# Mutations in a minibinder against a Flavobacteriales protein-tyrosine-phosphatase

A tryptophan in a surface loop is the most distinctive residue of this site on a protein-tyrosine-phosphatase from Flavobacteriales. The site also presents a histidine and a glutamate from the same loop, a proline at the start of a helix, and a tyrosine-histidine pair in another loop. The starting binder, 63 residues long, lay across these features with two helices and their connecting loop.

Target sequence: MKRILVVCLGNICRSPIGEGLLKYHATKNDLQIHVESAGTSGWHQGEKADPRSIEVMRGHGHNITNQRSRVLVASDLHTFDYILVMDSQNLIDVNGIGAGTARVERFVNGQDVPDPYHGGAAGFEQVYSMIDDAARKWVKTWSKT

Starting binder sequence: MLGDLSLEELVRIYRTLFREYWRAVDATGSWESPEAQRGFRAIFPYLDELRRRYLAEKRAAAQ

Predicted complex (target, then binder):
């Protein structure tokens, strides 16, 4: 069973959507995976996802209201098979923690998922769409192995 | 002055404002309500300062 950690800066906007959509697509495809999410900062430790992330997910039929933010820790680099980051800065920050066994890659191949924090509903729909497409591709890849 | 606050004070205030934002969303049923939007906008100066310090710290560590 693959273990996946989804990472963004605060773990309230982008990575909660990634966690929820990986879980959804894995279940839909009878794929057993373990998914968590974390932030490169601890600013939101213990907090719920942003109301806008919860609402965009709800609008697409998903419930992430039970998620709670946590900060990424060094042991995560050894306990997860994949650490999937939202942007290039996240990638730098995770690699800067040190060596580990996890594969550290961007969630969306070849692209940064923009931080939607200052944006409105349209920004969150864009982020949802990018993450949903990538989550389907990851699950398809892992289903072949 | 936001620049004079310690990181600990900044995080504490930011989290208080984030929880107030959530309370407004819960009370009105919508993050788009006037009450929720006021709470959301109150966060921006604090989040912007936190992000500024985070990026500066990361740039300093990379040199």
């Amino acid at each position: 069973m693959k273990r996946i950690l989804v990472v963004c800066l605060g773990n309230i906007c982008r990575s909660p959507i990634g966690e929820g959509l990986l879980k959804y697509h894995a279940t839909k495809n009878d794929l057993q995976i373990h998914v968590e999410s974390a932030g490169t900062s601890g600013w939101h430790q213990g907090e719920k996802a942003d109301p806008r992330s919860i609402e965009v997910m709800r609008g697409h039929g998903h419930n992430i209201t039970n998620q709670r933010s946590r900060v990424l820790v060094a042991s995560d680099l050894h306990t997860f098979d994949y650490i999937l980051v939202m942007d290039s800065q996240n990638l730098i920050d995770v690699n800067g923690i040190g060596a580990g066994t996890a594969r550290v890659e961007r969630f969306v191949n070849g692209q940064d998922v923009p931080d939607p924090y200052h944006g409105g509903a349209a920004g969150f729909e864009q982020v949802y769409s990018m993450i949903d497409d990538a989550a389907r591709k990851w699950v398809k890849t892992w289903s072949k192995t | 002055m936001l620049g004079d606050l310690s990181l600990e004070e900044l995080v504490r205030i930011y989290r208080t404002l984030f929880r107030e934002y959530w309370r407004a969303v819960d009370a009105t049923g919508s993050w788009e309500s006037p009450e929720a939007q006021r709470g959301f906008r109150a966060i921006f100066p604090y989040l912007d300062e936190l992000r500024r310090r985070y990026l500066a710290e990361k740039r300093a560590a990379a040199q």

All structures and outcomes described here were computed from models of the interface, not measured. Each variant was made from, and compared with, the working design, meaning the best design up to that point.

## The edges of the interface

V25W with R51N was predicted to destabilize the complex greatly. In binder helix 1, the tryptophan kept valine's contact with target P51 and added contact and a hydrogen bond with target E55. In helix 2, R51 had rested against target W43 and formed a salt bridge with target D115, whereas the short, neutral asparagine only grazed target L9 and W43. That loss may have outweighed the gain, but neither mutation was tested alone.

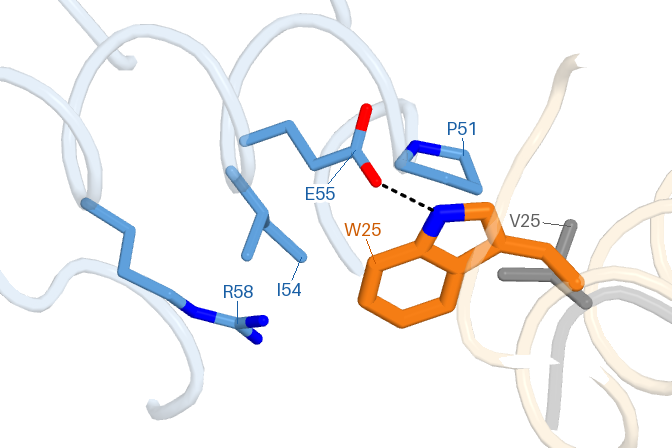
Binder V25W near target P51, I54, E55 and R58, with the old side chain in gray, the new one in orange and target residues in blue. The close-ups each come from a single predicted structure, whose polar contacts are dashed; the text follows the consensus of the predictions, so the two can differ.

E32R with L47H gave a better predicted binder and became the working design. In the binder loop, E32 had no steady partner, while arginine formed a salt bridge with target E55, a plausible benefit of reversing the charge. In helix 2, H47 kept leucine's contact with target Y117 but left target W43. Hydrogen bonds appeared from binder Y14 to target Y117 and from binder W31 to target E55, although other contacts lapsed, including the salt bridge from binder R19 to target E47. The improvement could be assigned only to the pair.

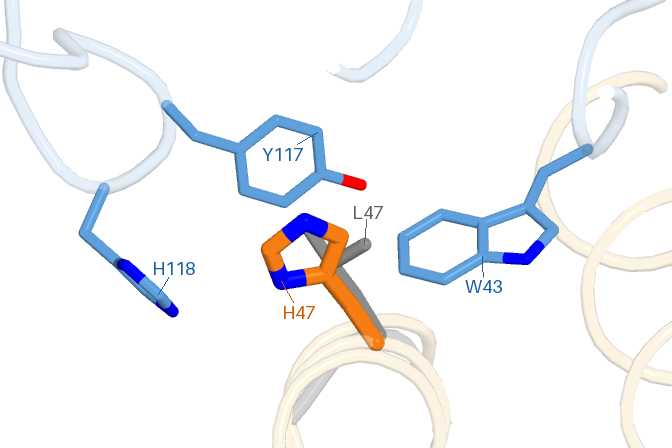
Binder L47H beside target W43, Y117 and H118.

## Helix 1 and the tryptophan loop

With F18K, the design was far less likely to bind, by the model. The phenylalanine in helix 1 had lain against target I12 and H44. Lysine gave up these contacts for a salt bridge with target E47, while binder R15 lost its own bridge to that glutamate and its hydrogen bond to the target Q45 backbone. The new charge seemed to displace an existing interaction while leaving nonpolar surface uncovered.

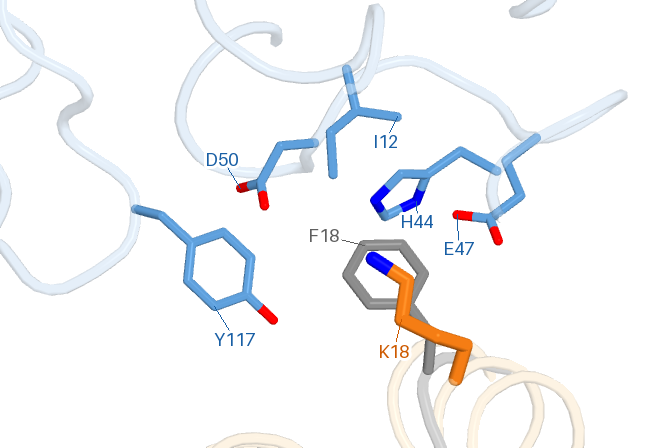
Binder F18K among target I12, H44, E47, D50 and Y117.

F18Q with D48E was expected to reduce affinity. Glutamine stayed against target H44 and hydrogen-bonded to target E47, but no longer reached target I12. In helix 2, E48 retained aspartate's hydrogen bond to target H118 and added contact with it. As with F18K, the bond from binder Y14 to target Y117 disappeared, which suggested that the missing ring was the problem, though D48E could have contributed.

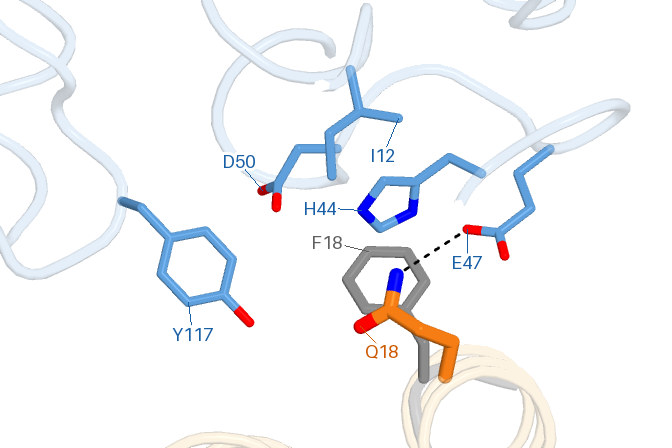
Binder F18Q among target I12, H44, E47, D50 and Y117.

V11I left predicted affinity essentially unchanged and was not kept. Valine in helix 1 had only brushed target W43, and the larger isoleucine made fuller contact. The extra nonpolar surface apparently added little at this position.

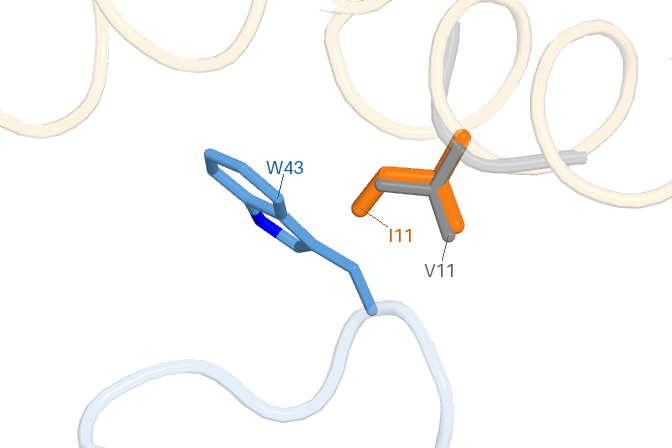
Binder V11I next to target W43.

R15F with F44Y produced a much poorer predicted binder. R15 in helix 1 had hydrogen-bonded to the backbone of target W43 and Q45 and paired with target E47, while F44 in helix 2 had touched target H118. The variant could not be placed reliably on the target, so its contacts were unknown. Phenylalanine cannot supply arginine's polar bonds, which offered one possible explanation.

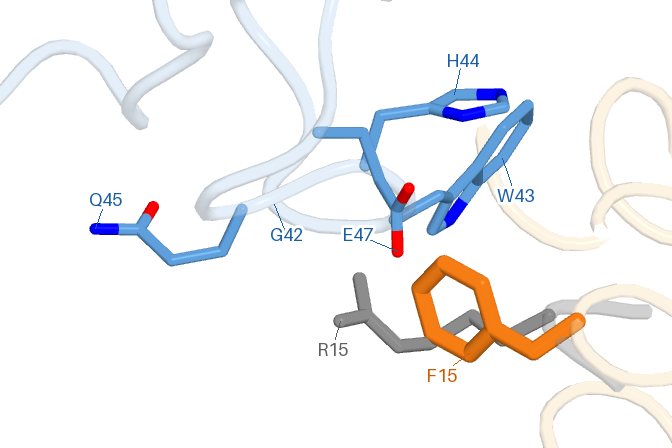
Binder R15F beside target G42, W43, H44, Q45 and E47.

R15K was predicted to destabilize the complex. Lysine preserved the charge and the hydrogen bond to the target Q45 backbone, but lost the bonds to target W43 and E47, and binder R19 paired with the glutamate instead. Positive charge alone thus appeared insufficient, probably because arginine's broad guanidinium group can engage several acceptors at once.

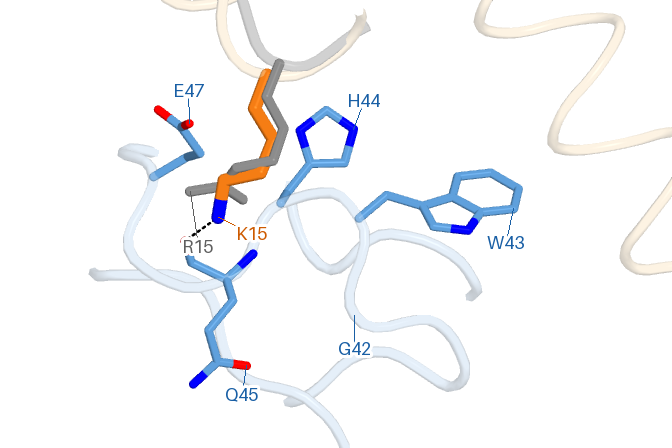
Binder R15K beside target G42, W43, H44, Q45 and E47.

## The face of helix 2

L50I was expected to reduce affinity sharply. Both leucine and isoleucine contacted target W43, but in the variant binder Y14 lost contact with that tryptophan, and binder Y54 no longer lay against target T40. Isoleucine branches closer to the backbone and may have shifted the surrounding packing, although the contacts did not fully explain so large an effect.

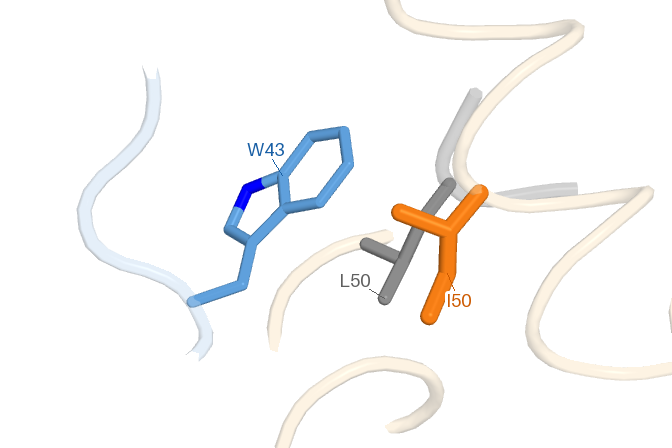
Binder L50I next to target W43.

K58R was about as likely to bind as the working design, by the model, and lysine was retained. Near the end of helix 2, both side chains lay against target D93, and arginine added a salt bridge to it. Competition from water may have limited the value of an ion pair at this edge.

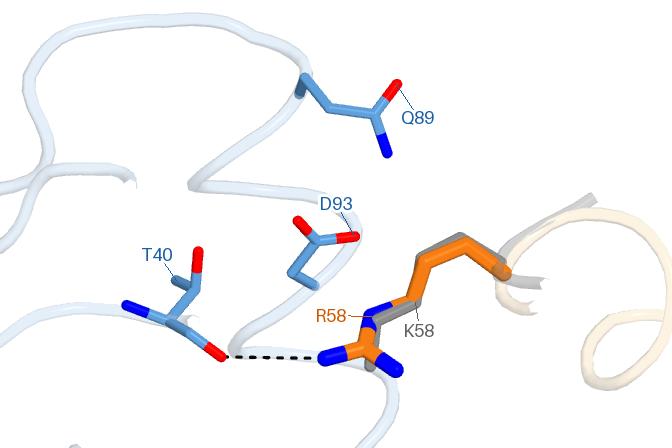
Binder K58R near target T40, Q89 and D93.

F44L was predicted to stabilize the complex and was carried forward. Phenylalanine had leaned on target H118, whereas leucine settled against the neighboring Y117. The smaller aliphatic side chain may have fitted more comfortably beside the target tyrosine's ring.

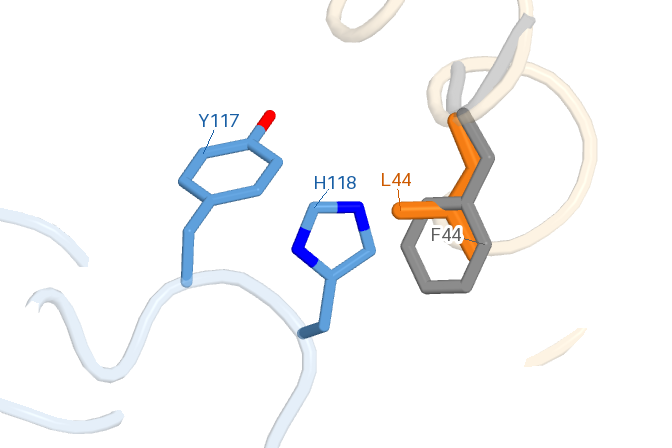
Binder F44L beside target Y117 and H118.

## The central contacts and the connecting loop

R15L with F18V made a poorer predicted binder. In helix 1, leucine could not reproduce arginine's hydrogen bonds or salt bridge and only skimmed target W43 and E47. Valine lost phenylalanine's contacts with target I12 and H44 and scarcely reached target E47. Binder Y14 also lost its bond to target Y117. Both replacements were probably too short for this surface, but their costs could not be separated.

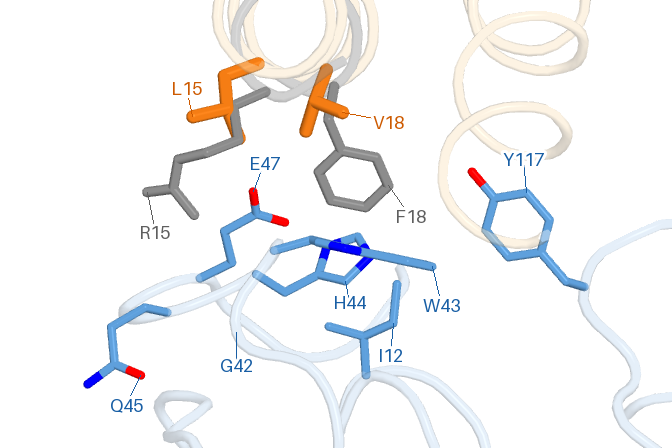
Binder R15L and F18V with target I12, W43, H44, Q45, E47 and Y117.

The model rated I43F less likely to bind. Isoleucine in helix 2 had made only marginal contact with target Y117, and phenylalanine engaged it fully. However, binder F40 lost contact with that tyrosine and binder Y14 with target W43. The added ring may have crowded out its neighbors, a cost that new contacts from binder L44 and H47 apparently did not repay.

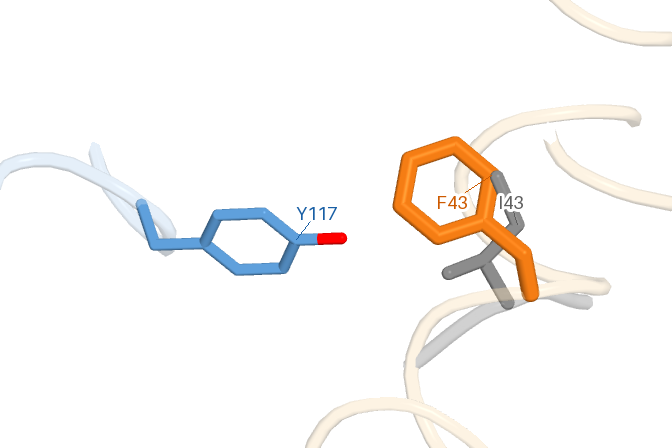
Binder I43F next to target Y117.

W31K with L50I was predicted to destabilize the complex severely. W31 in the binder loop had spread across target P51, R52, E55, G120 and A121 and hydrogen-bonded to E55, while binder L50 had touched target W43. No dependable bound arrangement emerged for the variant. Lysine would be unlikely to replace the broad indole, but L50I had been very unfavorable alone, so the share due to W31K remained unknown.

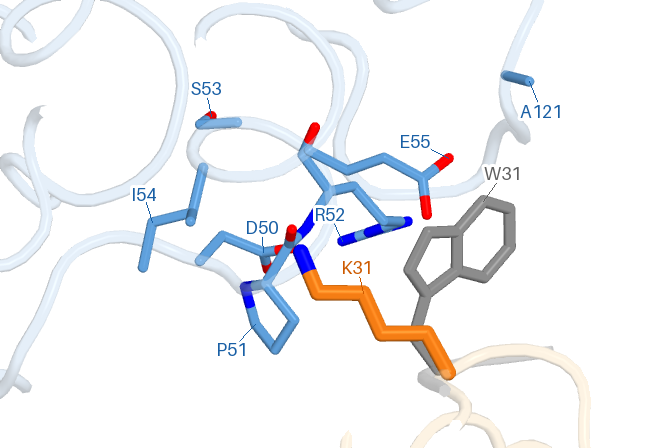
Binder W31K, with the variant laid onto the earlier design's pose, near target P51, R52, E55 and A121.

R15Y with L44S was a far poorer predicted binder. Tyrosine contacted target W43 and hydrogen-bonded to the backbone of target G42 and W43, but lacked arginine's links to target Q45 and E47. The small, polar serine made only glancing contact with target Y117 and H118, and binder Y14 lost its hold on target W43 and Y117. Weakened contacts on both helices may have contributed.

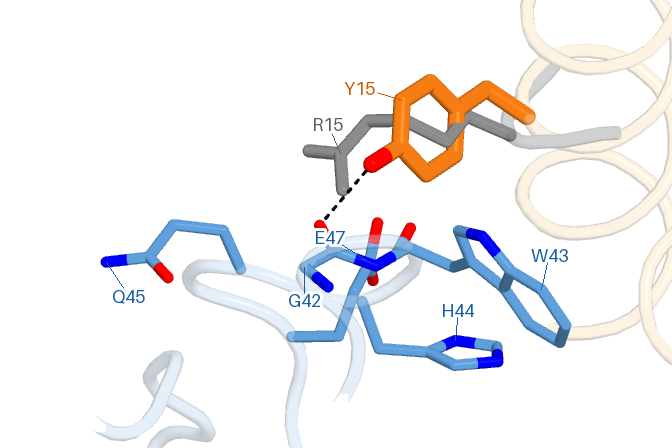
Binder R15Y beside target G42, W43, H44, Q45 and E47.

Reduced affinity was expected from F40I. Phenylalanine in helix 2 had lain against target R52 and Y117, whereas isoleucine hardly reached R52 and missed Y117. Binder Y21 and W22 gained hydrogen bonds to the target, but the bond from binder Y14 to target Y117 was lost. A flat ring seemed better suited to spanning the target's arginine and tyrosine.

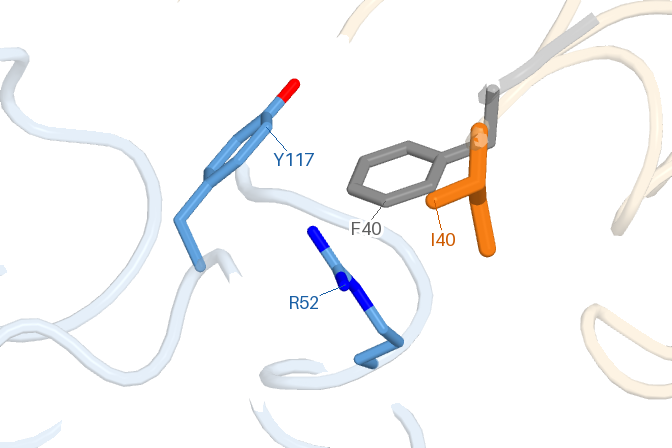
Binder F40I near target R52 and Y117.

F18Y with G39A was expected to enhance affinity, and both mutations entered the working design. Tyrosine kept the ring's contacts with target I12, H44 and E47 and added a hydrogen bond to target D50, while binder L44 gained contact with target H118. Binder position 39 had no steady target contact before or after, but alanine favors a helix more than glycine does and may have steadied helix 2. Either mutation, or both, could have been responsible.

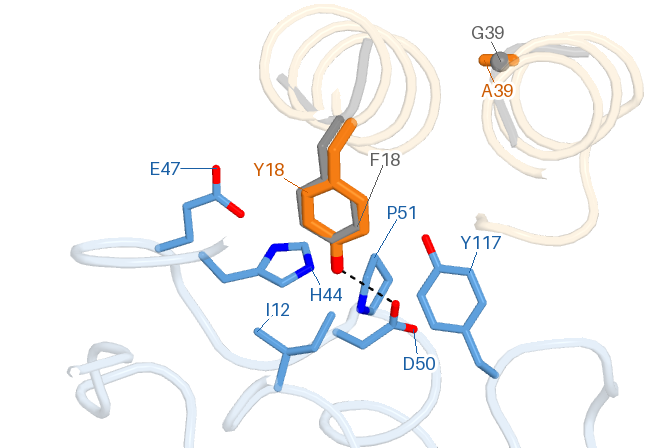
Binder F18Y and G39A with target I12, H44, E47, D50, P51 and Y117.

Y14F with F40G left the design much less likely to bind, by the model. In helix 1, F14 still lay against target W43 and H44 but, lacking a hydroxyl, lost the hydrogen bonds to target H44 and Y117. Glycine at binder position 40 gave up the contacts with target R52 and Y117 and may also have loosened helix 2. Both losses plausibly mattered, although Y14F was never tested alone.

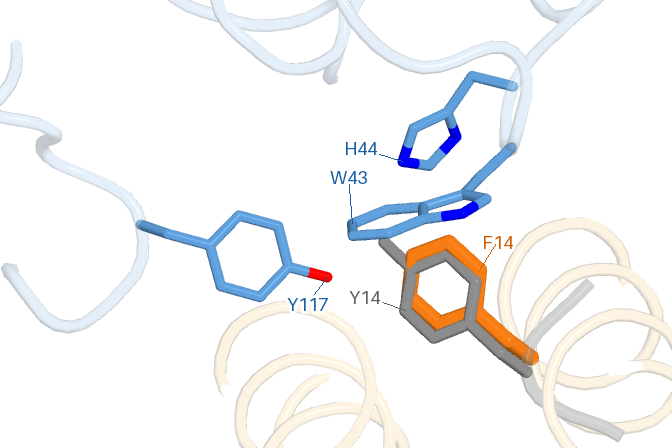
Binder Y14F among target W43, H44 and Y117.

## The whole interface

The best design carried E32R, L47H, F44L, F18Y and G39A. It was a far better predicted binder than the starting design, and its interface was modelled with confidence.

Final binder sequence: MLGDLSLEELVRIYRTLYREYWRAVDATGSWRSPEAQRAFRAILPYHDELRRRYLAEKRAAAQ

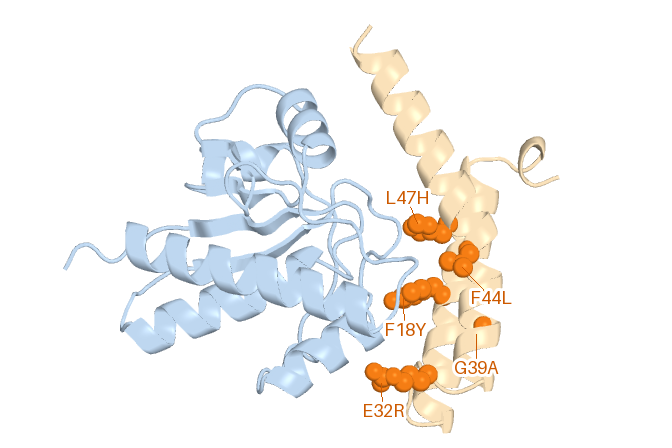
The final complex, with the target in pale blue, the binder in pale orange and side chains that differ from the start as orange spheres.

Along binder helix 1, the predictions favored arginine at position 15, bonding to the backbone of the target's tryptophan loop and to target E47. They favored an aromatic ring at 18 against target I12 and H44, with tyrosine also reaching target D50. Binder Y14 linked target H44 and Y117, and every variant seen to lose its bond to Y117 was a poorer predicted binder.

Along helix 2, the favored side chains were phenylalanine at 40 against target R52 and Y117, leucine at 44 against target Y117, and leucine at 50 against target W43. Binder H47 was favored jointly with R32, which paired with target E55 beside the broad contact made by binder W31. Binder Y21 and W22 around target P51, and binder Y54 near target T40 and D93, also carried the interface but were never varied.

The predictions argued against replacing binder R15, even with lysine, removing the rings at 18 or 40, or introducing isoleucine at 50 or phenylalanine at 43. They favored new polar bonds that left the central packing intact over those gained at its expense.